# Replacements in an antibody Fv directed at a four helix bundle protein

The target was a four helix bundle protein from the Microgenomates group.

Target sequence: MAEPVQKTSYKNLIVYQKAKALTTDVLSYFSEHKLPYTKEFLIRQLFRSVSSVGANIAEGYGRHYQGSLRQFFAIARGSSFESDYWLEILQEMGEFDGKIISDFINRNTELSKMLTSLMKKTDVSRQ

Starting Fv, with heavy (HC) and light (LC) chains each numbered sequentially: VH: QVQLVQSGAEVKKPGASVKVSCKASGYTFTSYLMHWVRQAPGQGLEWMGYIFPRIGIAKYNEKFKGKATMTSDTSASTAYMELSSLRSDDTAVYYCARLSDDSHELGYWGQGTTVTVSS VL: DIVMTQSPSTLSASVGDRVTITCKASQSVHRFFAWYQQKPGKAPKLLISDASKLQSGVPSRFSGSGSGTEFTLTISSLQPDDFATYFCQQKDNDTITFGQGTKLEIK

All structures and outcomes below reflect a computational model's view of the interface, and none was measured in the laboratory.

## 1. HC I57Q

With HC I57Q, predicted binding weakened. HC Ile57, in CDR-H2, had packed against target Lys99 and Ile100, whereas the glutamine candidate could not be placed with confidence. A polar amide probably suited these aliphatic side chains less well. The starting design remained the running best.

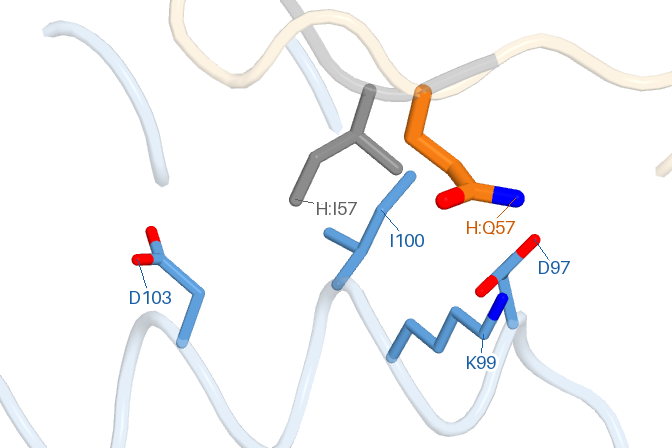
HC I57Q near target Lys99 and Ile100, with the old side chain gray, the new one orange and target residues blue. Only one of the repeated predictions is pictured each time, with dashes for its possible hydrogen bonds; some don't hold up in repeat predictions, and the text doesn't count them.

## 2. HC L33Y

For HC L33Y, the computed verdict was a loss. In CDR-H1, HC Leu33 had rested against target Glu32 and hydrogen-bonded to it through its own backbone. Tyrosine gave no reliable binding arrangement, perhaps because its ring needed more room.

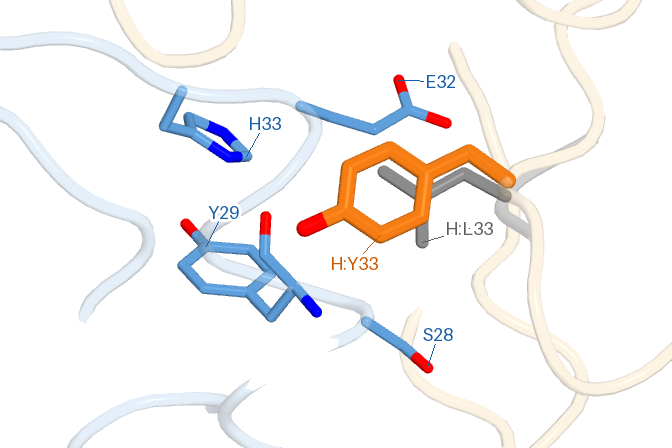
HC L33Y laid onto the earlier design's pose, near target Tyr29 and Glu32.

## 3. HC L99R

HC L99R was predicted to be a large improvement. HC Leu99, in CDR-H3, had only packed against target Glu32; arginine kept that packing and added a salt bridge. Pairing the carboxylate with a positive charge plausibly explained the gain. Elsewhere, HC His104 gained packing on target Glu32, while LC Asn93 exchanged its packing on target His33 and its bond to the Lys34 backbone for packing on Glu95. This candidate became the running best.

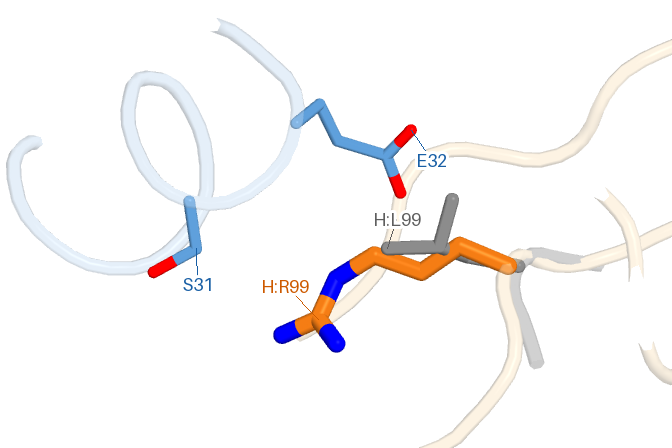
HC L99R beside target Ser31 and Glu32.

## 4. HC L33T

In the HC L33T candidate, modelled recognition of the target was far poorer. Leucine had lain against target Glu32, but threonine yielded no dependable pose. Shorter, polar and branched near the backbone, it may have filled the space badly.

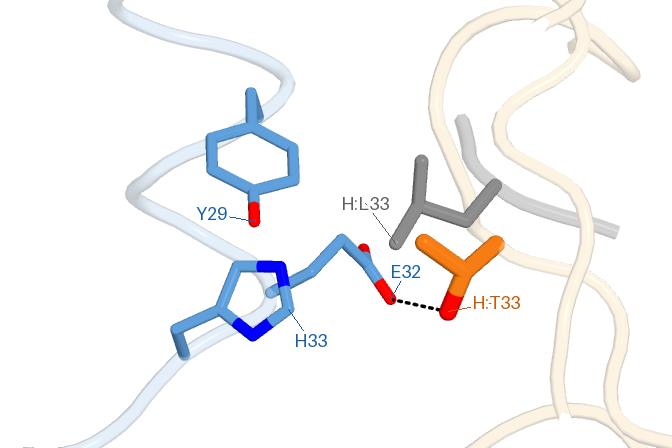
HC L33T with target Tyr29, Glu32 and His33.

## 5. HC I55V

The model suggested that HC I55V hindered recognition. In CDR-H2, HC Ile55 had packed against target Ile100, whereas valine only grazed target Asp25, Asp103 and Arg107. Isoleucine's extra carbon apparently supplied the reach for that hydrophobic contact.

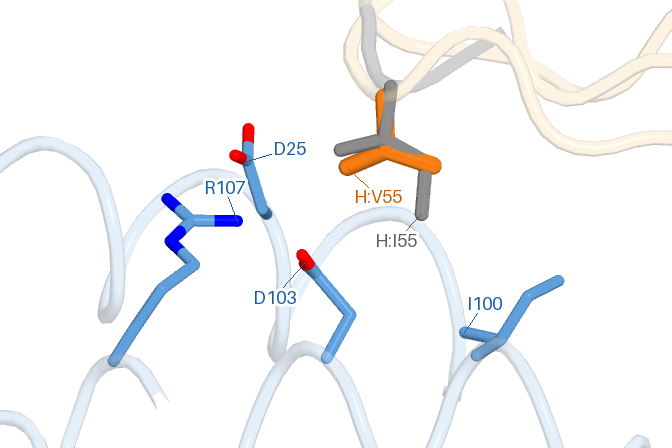
HC I55V among target Asp25, Ile100, Asp103 and Arg107.

## 6. HC R54Y

The predicted outcome of HC R54Y for target engagement was a large loss. HC Arg54, in CDR-H2, had packed against target Asp25 and formed a salt bridge with it. The tyrosine candidate had no well-defined pose, consistent with a need for positive charge opposite this helical aspartate.

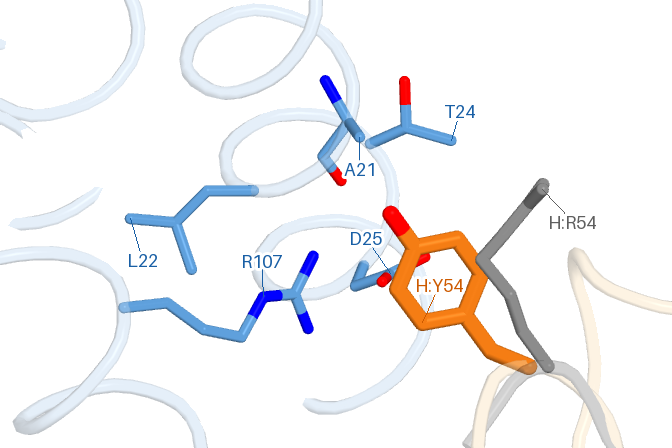
HC R54Y laid onto the earlier design's pose, near target Asp25 and Arg107.

## 7. HC K59N

With HC K59N, predicted binding held steady. HC Lys59, in CDR-H2, had scarcely reached target Asp97. Asparagine packed against it, while LC Arg31 lost its packing on target Pro36. These small shifts may have cancelled, and the replacement was not carried forward.

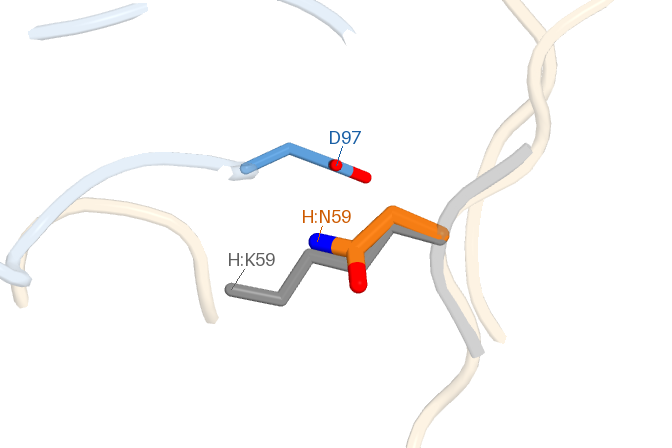
HC K59N opposite target Asp97.

## 8. LC R31I

The computed verdict on LC R31I was a gain. In CDR-L1, LC Arg31 had hydrogen-bonded to the target's Lys34 backbone, packed against its Pro36 and formed a salt bridge with its Glu95. Isoleucine made no lasting contact, although neighbouring LC Phe32 now reached Pro36. With so much given up, the contacts did not readily explain the result. The replacement joined HC L99R in the running best.

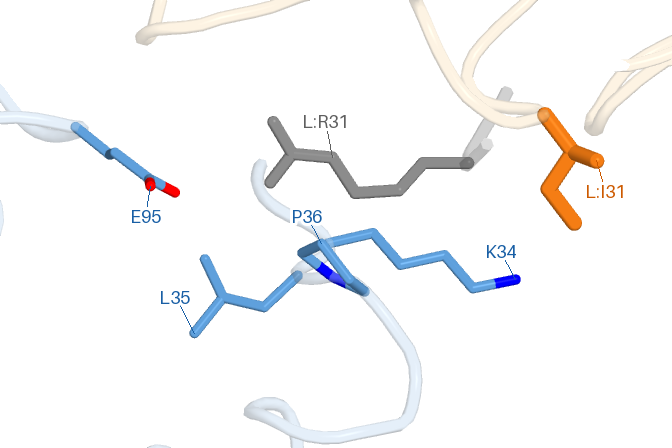
LC R31I near target Lys34, Pro36 and Glu95.

## 9. HC L33Y

HC L33Y, now made on the updated running best, was predicted to be a large setback. Here leucine had packed against both target Tyr29 and Glu32, with a backbone hydrogen bond to the latter. Tyrosine again left the complex unresolved. Together with the threonine result, this suggested a site closely fitted to leucine.

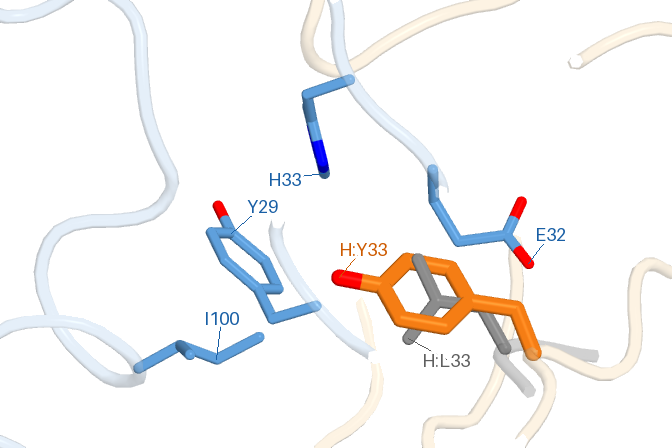
HC L33Y with target Tyr29, Glu32, His33 and Ile100.

## 10. HC H104F

In the HC H104F candidate, predicted recognition was poorer. HC His104, in CDR-H3, had packed along target Glu32, His33 and Lys34 and hydrogen-bonded to the His33 backbone. Phenylalanine covered those residues and target Ser31 as well, but its ring cannot form that bond. Broader packing apparently did not compensate.

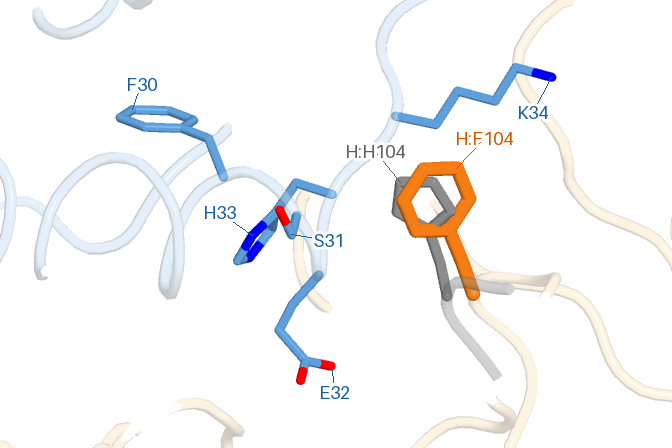
HC H104F alongside target Ser31, Glu32, His33 and Lys34.

## 11. LC K91N

The model suggested that LC K91N severely hindered recognition. LC Lys91, in CDR-L3, had donated a hydrogen bond to the backbone of target Glu32. With asparagine, no trustworthy pose emerged. The amide was probably too short to reach, and it offered no positive charge near the glutamate.

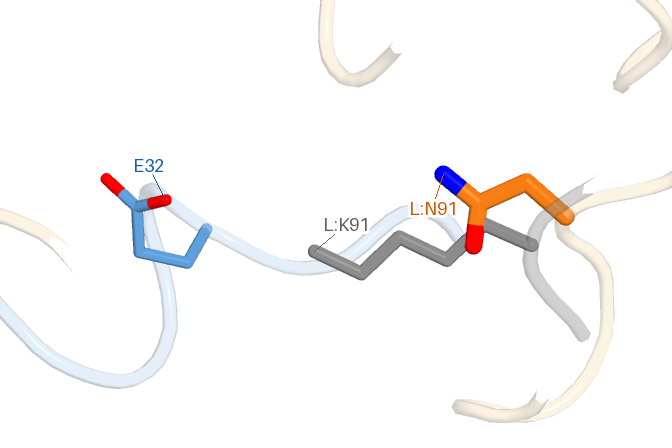
LC K91N facing target Glu32.

## 12. HC I57N

For target engagement, the computed outcome of HC I57N was a large loss. Isoleucine had contacted target Lys99 and Ile100, while the asparagine candidate's placement was uncertain. Both amides tried here had fared poorly, which pointed to a preference for hydrophobic packing on this helix.

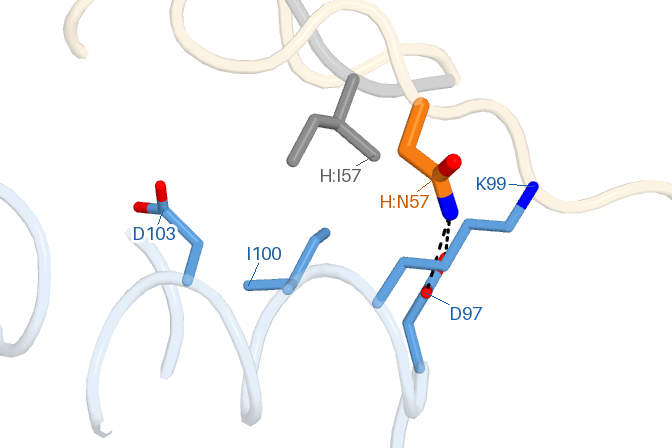
HC I57N near target Lys99, Ile100 and Asp103.

## 13. HC H104Y

With HC H104Y, modelled binding weakened. Like phenylalanine, tyrosine packed along target Ser31 to Lys34 but lacked histidine's hydrogen bond to the target His33 backbone. A hydroxyl at the tip of a larger ring seemed a poor substitute for a nitrogen within a compact one.

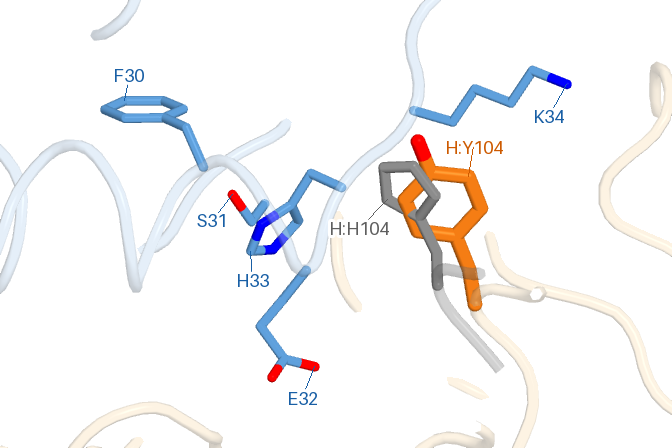
HC H104Y alongside target Ser31, Glu32, His33 and Lys34.

## 14. LC K91F

For LC K91F, the predicted verdict was a heavy loss. Lysine's hydrogen bond to the target Glu32 backbone disappeared, and phenylalanine merely brushed target Glu32 and Lys34. A nonpolar ring presumably had little to offer in such charged surroundings.

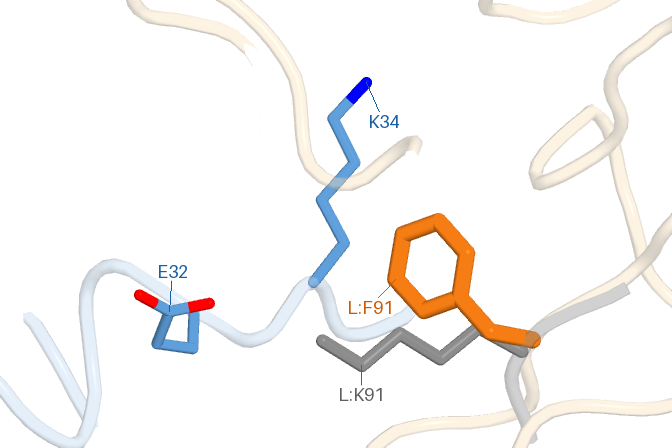
LC K91F near target Glu32 and Lys34.

## 15. LC D92S

LC D92S was predicted to be an improvement. Neither aspartate nor serine at this CDR-L3 position touched the target consistently. Elsewhere, HC Phe52 lost its packing on target Phe104, as did LC Asp94 on target His33, so the contacts did not account for the gain. Removing a negative charge may have eased repulsion from an acidic site. The candidate became the running best.

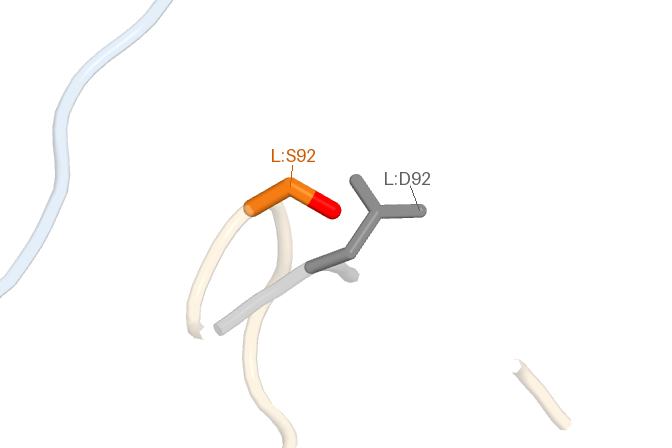
LC D92S, with no target residue close enough to be drawn.

## 16. LC F32Y

In the LC F32Y candidate, computed recognition was poorer. Both rings at this CDR-L1 position lay against the target's Lys34, Leu35 and Pro36. LC His30 lost its packing on Pro36, while HC His104 gained packing on target His33 and hydrogen bonds to the backbones of target Ser31 and His33. These mixed changes left the cost of the added hydroxyl unexplained.

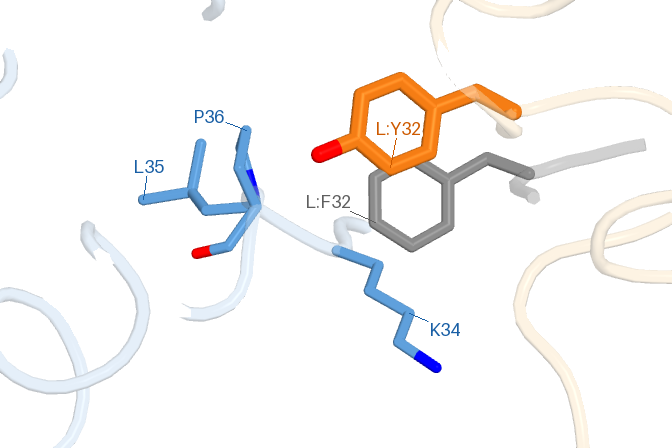
LC F32Y beside target Lys34, Leu35 and Pro36.

## 17. LC K91R

The model suggested that LC K91R hindered recognition. Arginine preserved lysine's salt bridge with target Glu32 and its hydrogen bond to that residue's backbone. However, HC His35 lost its hydrogen bond to Glu32 and HC Tyr50 its packing on target Ile100, although HC His104 gained contacts with target Ser31 and His33. The bulkier guanidinium group may have disturbed the fit around the glutamate.

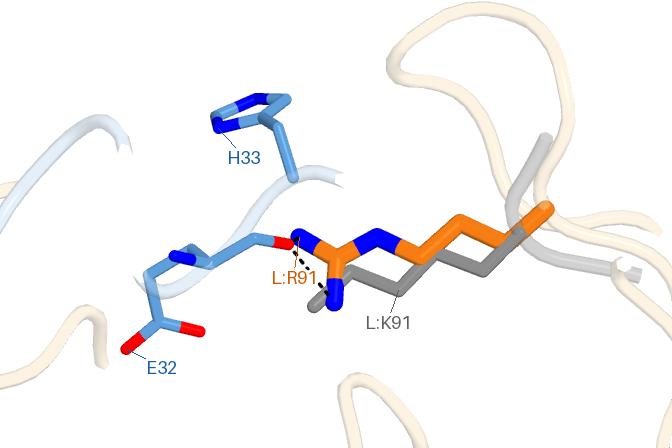
LC K91R with target Glu32 and His33.

## The resulting design and the target's preferences

The best design overall was HC L99R + LC R31I + LC D92S. It was predicted to be far better than the start, and its interface was modelled with confidence.

Its sequence was: VH: QVQLVQSGAEVKKPGASVKVSCKASGYTFTSYLMHWVRQAPGQGLEWMGYIFPRIGIAKYNEKFKGKATMTSDTSASTAYMELSSLRSDDTAVYYCARRSDDSHELGYWGQGTTVTVSS VL: DIVMTQSPSTLSASVGDRVTITCKASQSVHIFFAWYQQKPGKAPKLLISDASKLQSGVPSRFSGSGSGTEFTLTISSLQPDDFATYFCQQKSNDTITFGQGTKLEIK

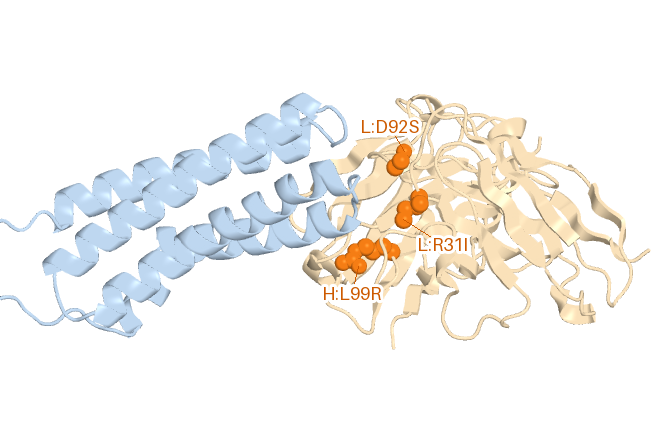
The whole final complex, with the target pale blue, the binder pale orange and side chains differing from the start as orange spheres.

The predictions favored a binder organized around target Glu32, with salt bridges from HC Arg99 and LC Lys91, a hydrogen bond from HC His35 and packing from HC Leu33. Along the target's helices, they favored a positive HC Arg54 opposite Asp25 and hydrophobic HC Ile55 and Ile57 against Ile100. Along the target's stretch from Glu32 to Pro36, they preferred a compact polar ring at HC 104 and phenylalanine at LC 32. Isoleucine at LC 31 and serine at LC 92 were preferred to the original charged residues, though neither made steady contact.

The changes to avoid, by the same predictions, were removing the charge at HC 54, exchanging LC Lys91 even for arginine, placing amides at HC 57, shortening HC 55, putting tyrosine or threonine at HC 33, and enlarging the rings at HC 104 or LC 32.